# Reading an antibody interface, one substitution at a time

The target is a transcriptional regulator of the HxlR family from Thermoactinomycetaceae.

Target sequence: MNRCICPKFEAAIEVLAKKWTGLIIRVLMEKTCRFRDIREQIPQMSERMLAERLKELESNGILVRNVYPETPVRVEYELTDKGRSIEPILDEIQHWAERHL

Starting binder, an antibody Fv with heavy chain (H:) and light chain (L:), each numbered sequentially: VH: EVQLQESGPSLVKPSQTLSLTCSVTGDSRANQDASWIRKFPGNKLEYMGYIDAQGETYYHPSLKSRISITRDTSKNQYYLQLNSVTTEDTATYYCAREMLAYWGQGTSVTVSS VL: DIVLTQSPATLSVTPGDSVSLSCRASQSVGAYLHWYQQKSHESPRLLIKYATKSMSGIPSRFSGSGSGTDFTLSINSVETEDFGMYFCQQSNSDPKTFGGGTKLEIK

This is the structural model for those sequences.
């Protein structure tokens, strides 16, 4: 009998509940962005924190980092299908916030 | 804007292998999820499988023994291989991305002697 | 496999009529249900994602509702360009599956 928190739920919370993560994902739901574009939408987030969160999200398969061999090099971030499937979860968080905060 | 186009033979003989290519152009042209869908005569759609951004594949169980989805990220192309085809594989084949928000125009494949 | 049953199979209407298309899932898919339109000789077009969210550029006469197992696509005041096939599709569970479709045709 499983009396503990589900390991998959635990793993999901460890990724999704980190500061800035929900906001970064919501920004990327609107469009593919460069690093600067995300920073402009979330100005209180430091560059170091954004870089760390993007690396974590990439390693979890939630987004991809696209590198284009231009001069200068162009780097963009976009959600994977796994990342896009988080949208209903964020919507429920928004609904809860509207009722209670 | 992302654009997809399927290419490959329009006629394949039974027992042979069907090979299709999906070419992707536009602003998002790298390691992304890509799906293959087919539409049978009679308007039935089947989600055949996908390759995710990490290169891992999922195949519909009914096709698992004969399907292969691969990619070449340097060319921004995705490939469908379906082995041992029969007339029941006659369909229009589509590739799609971004939770099926972007579809290719489709390519009609007939399996016939 | 999650089976999506669409009804009716064919819906004959006059332009200006309002209609509802049904999609029923064999088990809950939460909000992970999407609606597509396919006109003759065209690729499917995503209309509604996640049961209720209209895609950019979709006319406001299209709306989606439902969750879990029962879903509805509503078209208020059907226009001549709306005739064609409509499919639902679930992304909650693999294999991802489509409904059998509803043909919307002129009466």

Every structure and every binding effect here is inferred by computation, not observed in an experiment.

## Round 1: H:Ala30Pro

How would binding to the target shift if the binder took on H:Ala30Pro? The starting design is the first running best. Its H:Ala30, in CDR-H1, rests its small side chain against the target's Asn66.

Binding would probably strengthen, so the prediction carries H:Pro30 forward. The new residue makes only slight contact with Asn66, so added contact doesn't explain the gain. Proline is rigid, and a steadier loop is one possible reason.

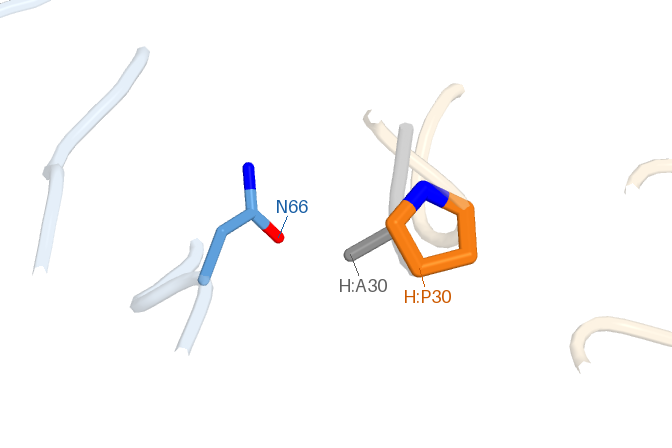
Close-up of H:Ala30Pro, with the old side chain gray, the new one orange and the target's Asn66 blue. Dashes in these pictures mark polar contacts in a single prediction; the description keeps to bonds found in a majority of the models.

## Round 2: L:Tyr32Glu

Sort L:Tyr32Glu into one of three bins: stronger binder, weaker binder, or no change. L:Tyr32, in CDR-L1, lies against the target's Ser85 and Pro88, and its side chain hydrogen-bonds to the backbone of Ser85.

Weaker binder, by a wide predicted margin; the running best stands. The model finds no dependable placement for the changed complex, so there are no new contacts to read. Glutamate has no ring to lay on Pro88 and brings a negative charge instead, which likely suits this spot poorly.

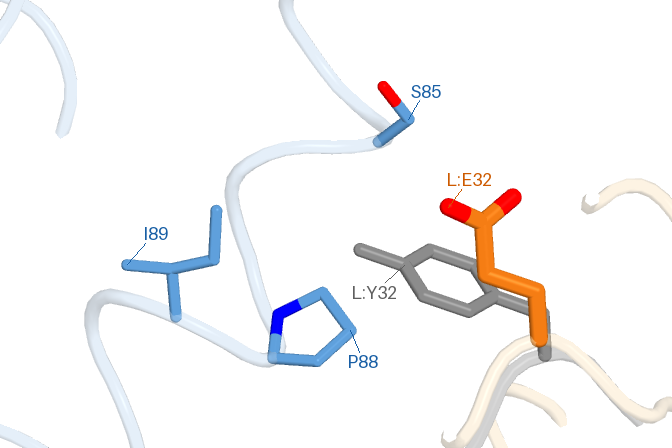
Close-up of L:Tyr32Glu with the target's Ser85, Pro88 and Ile89.

## Round 3: H:Ser28His with L:Tyr32Pro

Are H:Ser28His and L:Tyr32Pro, taken together, harmful or helpful? H:Ser28, in CDR-H1, only grazes the target's Tyr68. L:Tyr32 has the same contacts with Ser85 and Pro88 as before.

Harmful, apparently, and the predicted loss is large. The running best is unchanged. Again the model gives no trustworthy placement. Proline lacks both the aromatic ring and the polar group of tyrosine, a likely part of the problem, but the histidine's share can't be separated out.

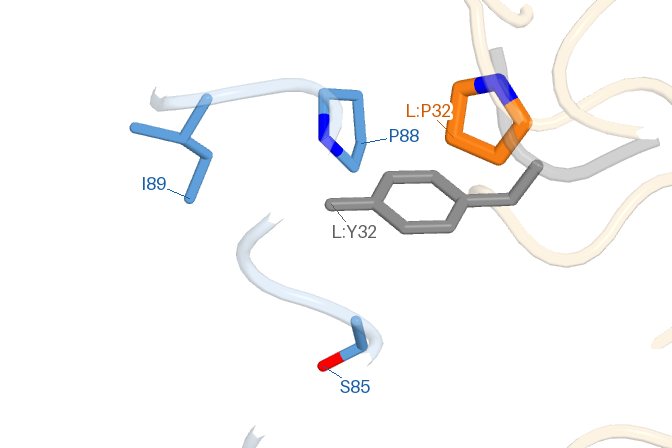
Close-up of L:Tyr32Pro with the target's Ser85, Pro88 and Ile89.

## Round 4: H:Pro30Gly with L:Tyr32Glu

How would binding shift if the running best took on H:Pro30Gly and L:Tyr32Glu? H:Pro30 makes its slight contact with Asn66, while L:Tyr32 covers Ser85 and Pro88.

It would likely weaken, and greatly, so neither substitution is kept. No reliable placement emerges. L:Tyr32Glu alone already carries a large predicted loss, which may account for this one; the round says little about glycine at H:30.

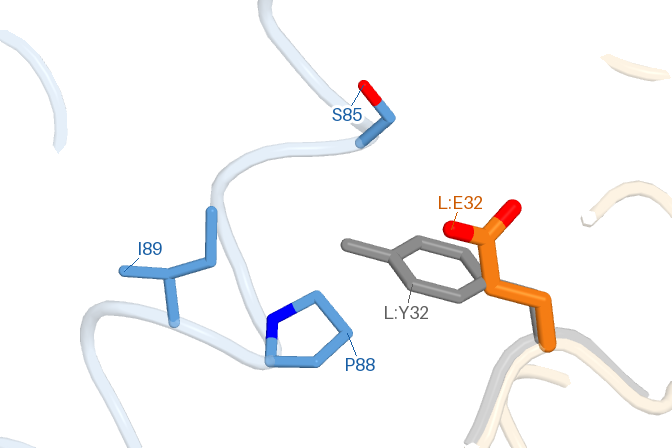
Close-up of L:Tyr32Glu, laid onto the earlier design's pose, with the target's Ser85, Pro88 and Ile89.

## Round 5: H:Met99Tyr

Into which bin does H:Met99Tyr fall: stronger binder, weaker binder, or no change? H:Met99, in CDR-H3, packs against the target's Asp81 and Arg84, and its backbone hydrogen-bonds to Asp81.

Weaker binder, the model predicts, by a plain margin, and methionine stays. H:Tyr99 still packs on Asp81 but loses Arg84 and the backbone hydrogen bond. The neighboring H:Glu98 also loses its salt bridge with Arg84. Tyrosine's bulkier, stiffer side chain probably disturbs this close fit.

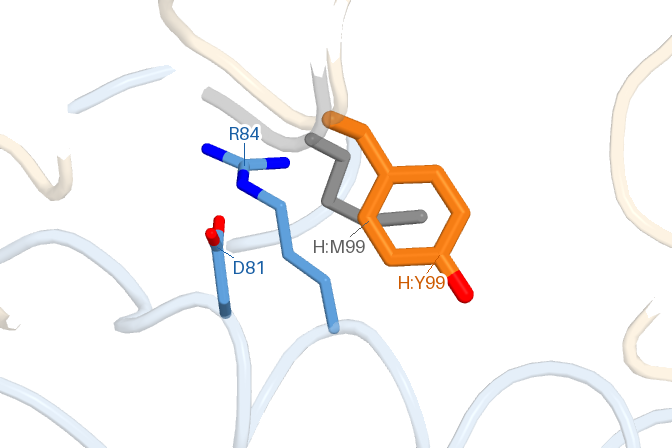
Close-up of H:Met99Tyr with the target's Asp81 and Arg84.

## Round 6: H:Ala53Gln with L:Tyr32Arg

Would H:Ala53Gln plus L:Tyr32Arg be harmful or helpful? H:Ala53, in CDR-H2, packs on the target's Thr80. L:Tyr32 still holds Ser85 and Pro88.

Harmful, apparently, with a large predicted loss; the running best stays put. Yet H:Gln53 keeps Thr80, and L:Arg32 keeps both Pro88 and the hydrogen bond to the backbone of Ser85, losing only its packing on Ser85. These contacts don't explain so large a drop, and the two changes can't be told apart.

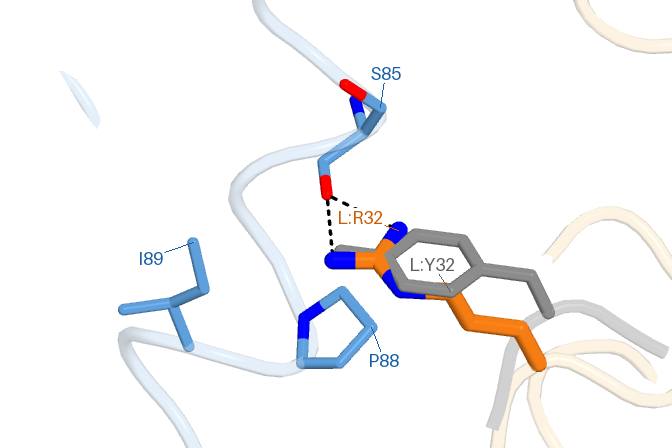
Close-up of L:Tyr32Arg with the target's Ser85, Pro88 and Ile89.

## Round 7: H:Gln32Asn with L:Tyr50Phe

How would binding shift with H:Gln32Asn and L:Tyr50Phe in place? H:Gln32, in CDR-H1, packs on and hydrogen-bonds to the target's Glu78. L:Tyr50, in CDR-L2, packs on Glu87 and Pro88, and its side chain hydrogen-bonds to the backbone of Arg84.

It would probably strengthen, so both substitutions join the running best. H:Asn32 keeps Glu78, adds packing on Val64 and Thr80, and hydrogen-bonds to the backbone of Leu79. L:Phe50 keeps its packing but gives up the Arg84 bond, and H:Ala53 loosens from Thr80. The shorter asparagine may simply fit closer, though the pair shares the credit.

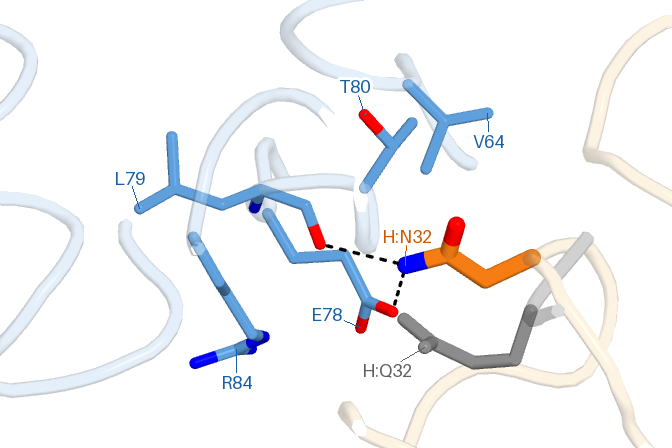
Close-up of H:Gln32Asn with the target's Val64, Glu78, Leu79, Thr80 and Arg84.

## Round 8: H:Asn32His with L:Phe50Tyr

Stronger binder, weaker binder, or no change: where do H:Asn32His and L:Phe50Tyr belong? H:Asn32 now touches Val64, Glu78, Leu79 and Thr80. L:Phe50 packs on Glu87 and Pro88.

Weaker binder, by a plain predicted margin, and both changes are dropped. H:His32 keeps only the hydrogen bond to Glu78, and H:Glu98 no longer packs on Arg84. L:Tyr50 regains its bond to the backbone of Arg84, evidently without making up the difference. Histidine's larger ring may not fit where asparagine does.

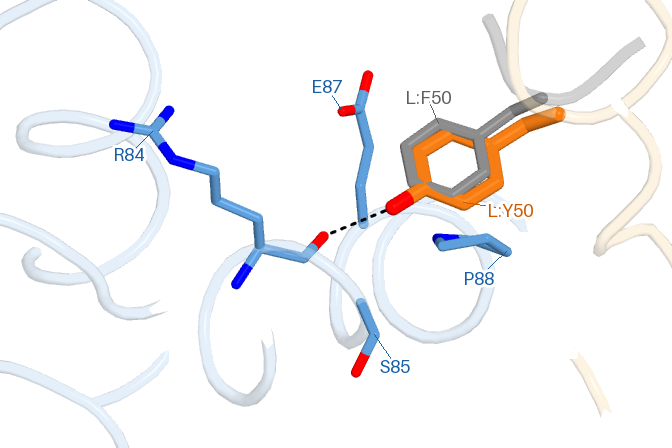
Close-up of L:Phe50Tyr with the target's Arg84, Ser85, Glu87 and Pro88.

## Round 9: H:Ala53Pro with H:Gln54Lys

Are the neighboring CDR-H2 substitutions H:Ala53Pro and H:Gln54Lys harmful or helpful? H:Ala53 makes light contact with Val64 and Thr80, and H:Gln54 brushes Glu58 and Gly61.

Helpful, apparently: predicted binding improves plainly, and both enter the running best. H:Pro53 packs on Val64 and Thr80, while the side chain of H:Lys54 hydrogen-bonds to the backbone of Ser59. Proline's larger nonpolar surface and lysine's longer reach likely both matter, but they aren't tested apart.

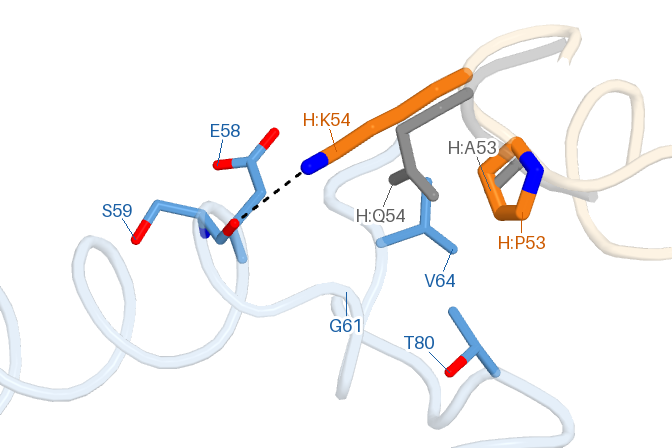
Close-up of H:Ala53Pro and H:Gln54Lys with the target's Glu58, Ser59, Gly61, Val64 and Thr80.

## Round 10: H:Asn32Val with L:Lys53Arg

How would binding shift if H:Asn32Val and L:Lys53Arg came in together? H:Asn32 packs on Val64 and hydrogen-bonds to Glu78 and to the backbone of Leu79. L:Lys53, in CDR-L2, packs on Glu87 and forms salt bridges with Glu87 and Asp91, with the like-charged Arg26 nearby.

It would likely weaken, by a large margin, so the running best holds. The predicted pose shifts. H:Val32 barely meets Glu78, whereas L:Arg53 keeps both salt bridges. Valine's side chain can't hydrogen-bond, which makes it the likelier culprit, though not a proven one.

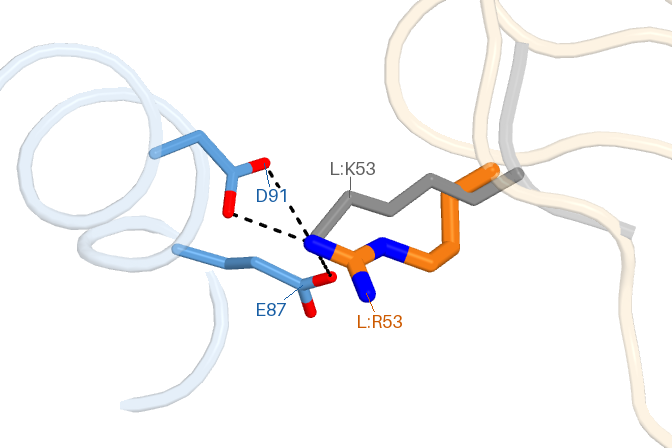
Close-up of L:Lys53Arg with the target's Glu87 and Asp91.

## Round 11: H:Arg97Ser with L:Tyr32Trp

Which bin suits H:Arg97Ser plus L:Tyr32Trp: stronger, weaker, or no change? H:Arg97, in CDR-H3, has no lasting contact with the target. L:Tyr32 sits on Ser85 and Pro88.

Weaker binder, by a wide predicted margin; neither change is kept. H:Ser97 also lacks a lasting contact. L:Trp32 keeps Pro88 and the hydrogen bond to the backbone of Ser85 but not its packing on Ser85. Elsewhere, H:Asn31 gains packing on Glu78 and H:Asn32 loses the backbone of Leu79. Tryptophan's extra bulk may be at fault, but the contacts only partly explain the drop.

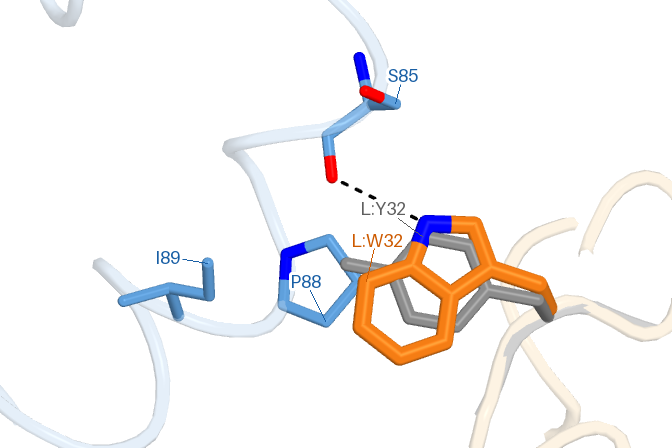
Close-up of L:Tyr32Trp with the target's Ser85, Pro88 and Ile89.

## Round 12: H:Asp33Leu with H:Pro53Ile

Is the pair H:Asp33Leu and H:Pro53Ile harmful or helpful? H:Asp33, in CDR-H1, packs on Asp81 and hydrogen-bonds to its backbone, despite the two like charges being close. H:Pro53 packs on Val64 and Thr80.

Harmful, apparently, with a large predicted loss, and the running best remains. The model can't place this complex with confidence. Leucine's side chain can't replace aspartate's hydrogen bond, a probable cause, but isoleucine's part is unknown.

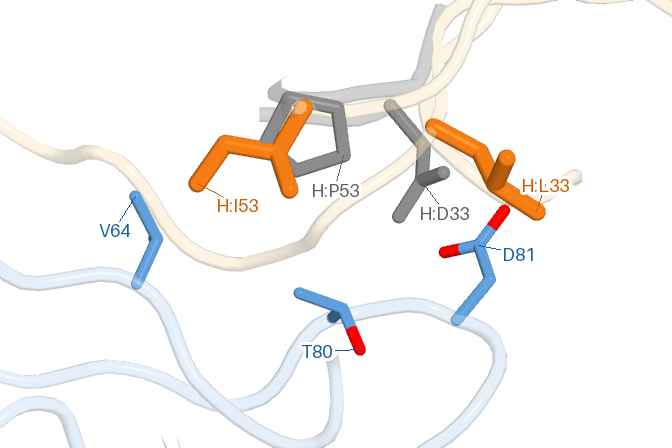
Close-up of H:Asp33Leu and H:Pro53Ile, laid onto the earlier design's pose, with the target's Val64, Thr80 and Asp81.

## Round 13: H:Met99Lys with L:Lys49Asn

How would binding shift under H:Met99Lys and L:Lys49Asn? H:Met99 holds Asp81 and Arg84. L:Lys49, a framework residue, forms a salt bridge with Glu87.

It would likely weaken, and greatly, so both are set aside. No dependable placement results. Asparagine has no charge with which to pair with Glu87, and lysine puts a positive charge near Arg84. Either could contribute.

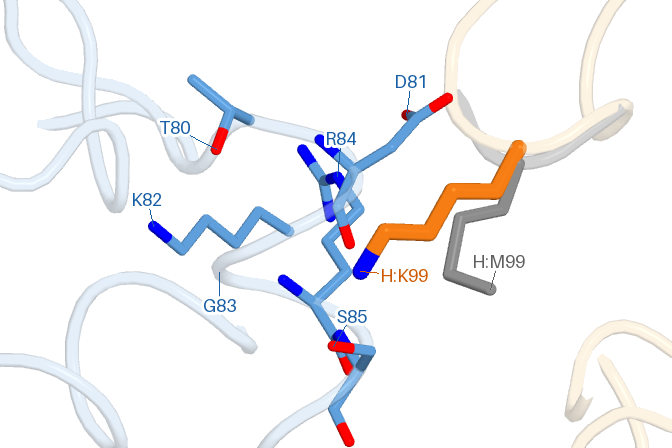
Close-up of H:Met99Lys, laid onto the earlier design's pose, with the target's Thr80, Asp81, Lys82, Gly83, Arg84 and Ser85.

## Round 14: H:Ser28Met with H:Met99Asp

Sort H:Ser28Met with H:Met99Asp: stronger binder, weaker binder, or no change? H:Ser28 skims Tyr68, and H:Met99 holds Asp81 and Arg84.

Weaker binder, by a wide predicted margin, leaving the running best as it is. H:Met28 finds no lasting contact. H:Asp99 packs on Asp81 but loses Arg84 and its backbone hydrogen bond, and H:Asn32 loses both of its hydrogen bonds. Placing a negative charge against Asp81 is a likely cause.

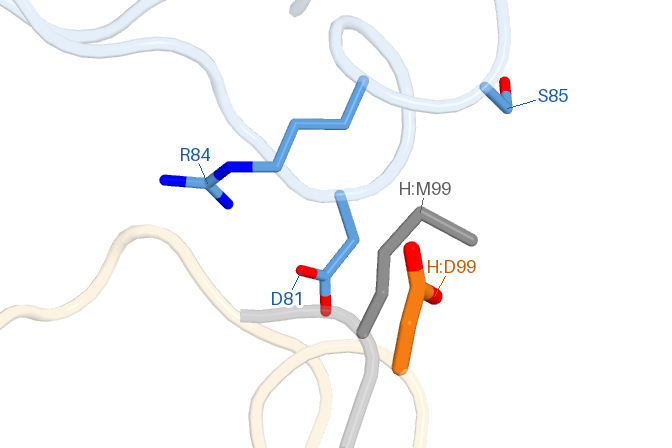
Close-up of H:Met99Asp with the target's Asp81, Arg84 and Ser85.

## Round 15: H:Asn31Asp with L:Phe50Tyr

Harmful or helpful: H:Asn31Asp together with L:Phe50Tyr? H:Asn31, in CDR-H1, lightly touches Val64 and Asn66. L:Phe50 packs on Glu87 and Pro88.

Harmful, apparently, by a plain predicted margin, and neither is adopted. H:Asp31 keeps only a faint touch on Val64, and H:Lys54 loses the backbone of Ser59. L:Tyr50 again gains the backbone of Arg84 without a net benefit. The contacts don't show which change costs more.

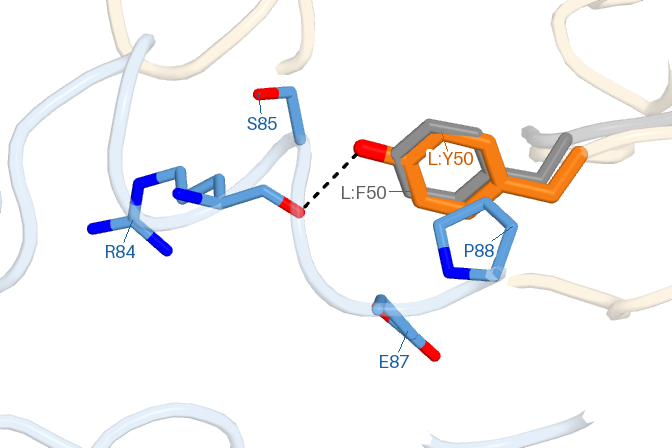
Close-up of L:Phe50Tyr with the target's Arg84, Ser85, Glu87 and Pro88.

## Round 16: H:Lys54Gln with L:Phe50Tyr

How would binding shift if H:Lys54Gln joined L:Phe50Tyr? H:Lys54 hydrogen-bonds to the backbone of Ser59, and L:Phe50 packs on Glu87 and Pro88.

It would likely weaken, by a plain margin, so the running best stands. H:Gln54 finds no lasting contact, probably because it is shorter than lysine. L:Tyr50 gains the Arg84 backbone bond and H:Asn32 packs on Glu78, yet the predicted balance is still unfavorable.

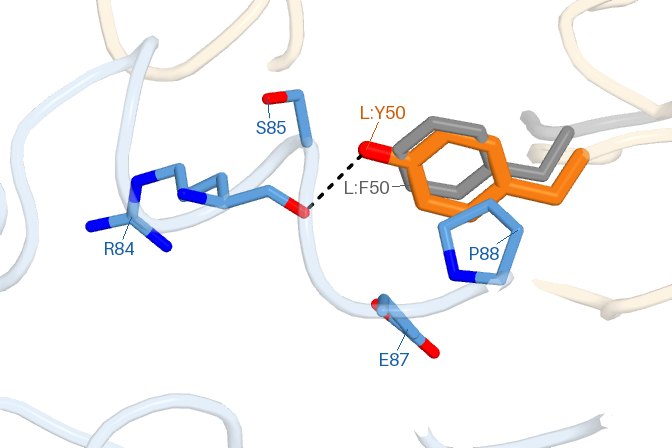
Close-up of L:Phe50Tyr with the target's Arg84, Ser85, Glu87 and Pro88.

## Round 17: H:Asp33Leu with L:Phe50Val

Where do H:Asp33Leu and L:Phe50Val belong: stronger binder, weaker binder, or no change? H:Asp33 holds Asp81, and L:Phe50 covers Glu87 and Pro88.

Weaker binder, by a wide predicted margin; neither is kept. The complex has no trustworthy placement. Leucine gives up the hydrogen bond and valine offers less surface than phenylalanine, so both may contribute.

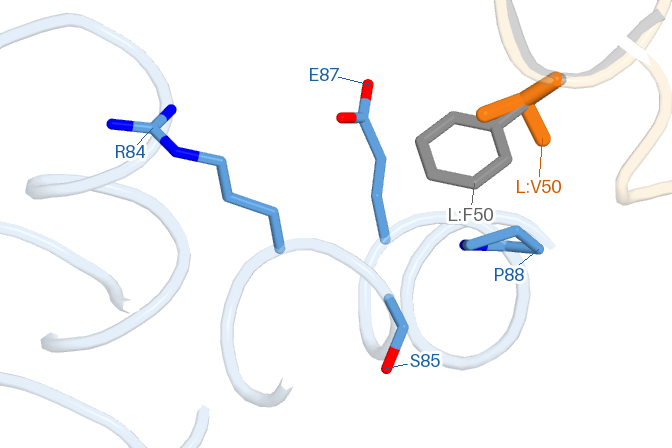
Close-up of L:Phe50Val, laid onto the earlier design's pose, with the target's Arg84, Ser85, Glu87 and Pro88.

## Where the running best ends

The best design is the one reached in round 9, carrying H:Ala30Pro, H:Gln32Asn, H:Ala53Pro, H:Gln54Lys and L:Tyr50Phe. Its predicted binding is far stronger than the starting design's.

Final binder sequence: VH: EVQLQESGPSLVKPSQTLSLTCSVTGDSRPNNDASWIRKFPGNKLEYMGYIDPKGETYYHPSLKSRISITRDTSKNQYYLQLNSVTTEDTATYYCAREMLAYWGQGTSVTVSS VL: DIVLTQSPATLSVTPGDSVSLSCRASQSVGAYLHWYQQKSHESPRLLIKFATKSMSGIPSRFSGSGSGTDFTLSINSVETEDFGMYFCQQSNSDPKTFGGGTKLEIK

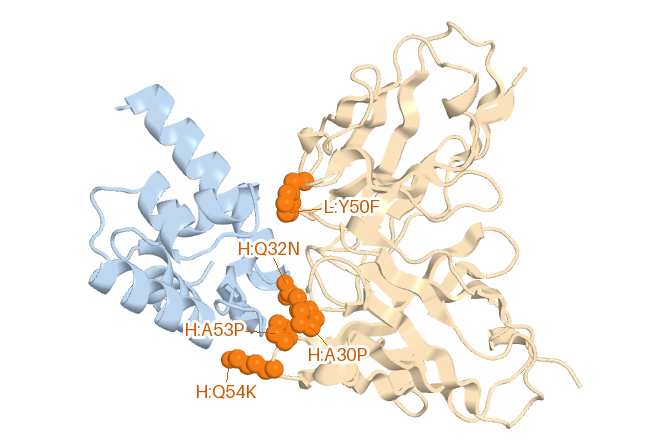
The whole final complex, with the target pale blue, the binder pale orange and the side chains that differ from the start as orange spheres.

## What this target wants from a binder

On the heavy chain, the predictions favor a small polar residue at H:32, where asparagine reaches Glu78 and Leu79; histidine and valine fare worse, though always in company. They favor aspartate at H:33, since both pairs containing leucine lose heavily. H:99 wants slim, uncharged methionine: tyrosine alone is worse, and the pairs with lysine or aspartate are far worse. Beside it, H:Glu98 pairs with Arg84. Proline at H:30 helps by itself, while H:Pro53 and H:Lys54 are supported as a pair.

On the light chain, L:Tyr32 looks hardest to replace. Glutamate alone is far worse, and so is every pair that puts proline, arginine or tryptophan there. Phenylalanine is favored at L:50, where all three returns to tyrosine come out worse, each alongside another change. Lysines at L:49 and L:53 suit the acidic Glu87 and Asp91.

The predictions advise against losing the tyrosine at L:32, adding charge or bulk at H:99, and giving up hydrogen-bonding side chains at H:32 and H:33. They also caution that a new hydrogen bond, like the one L:Tyr50 makes, need not mean stronger predicted binding.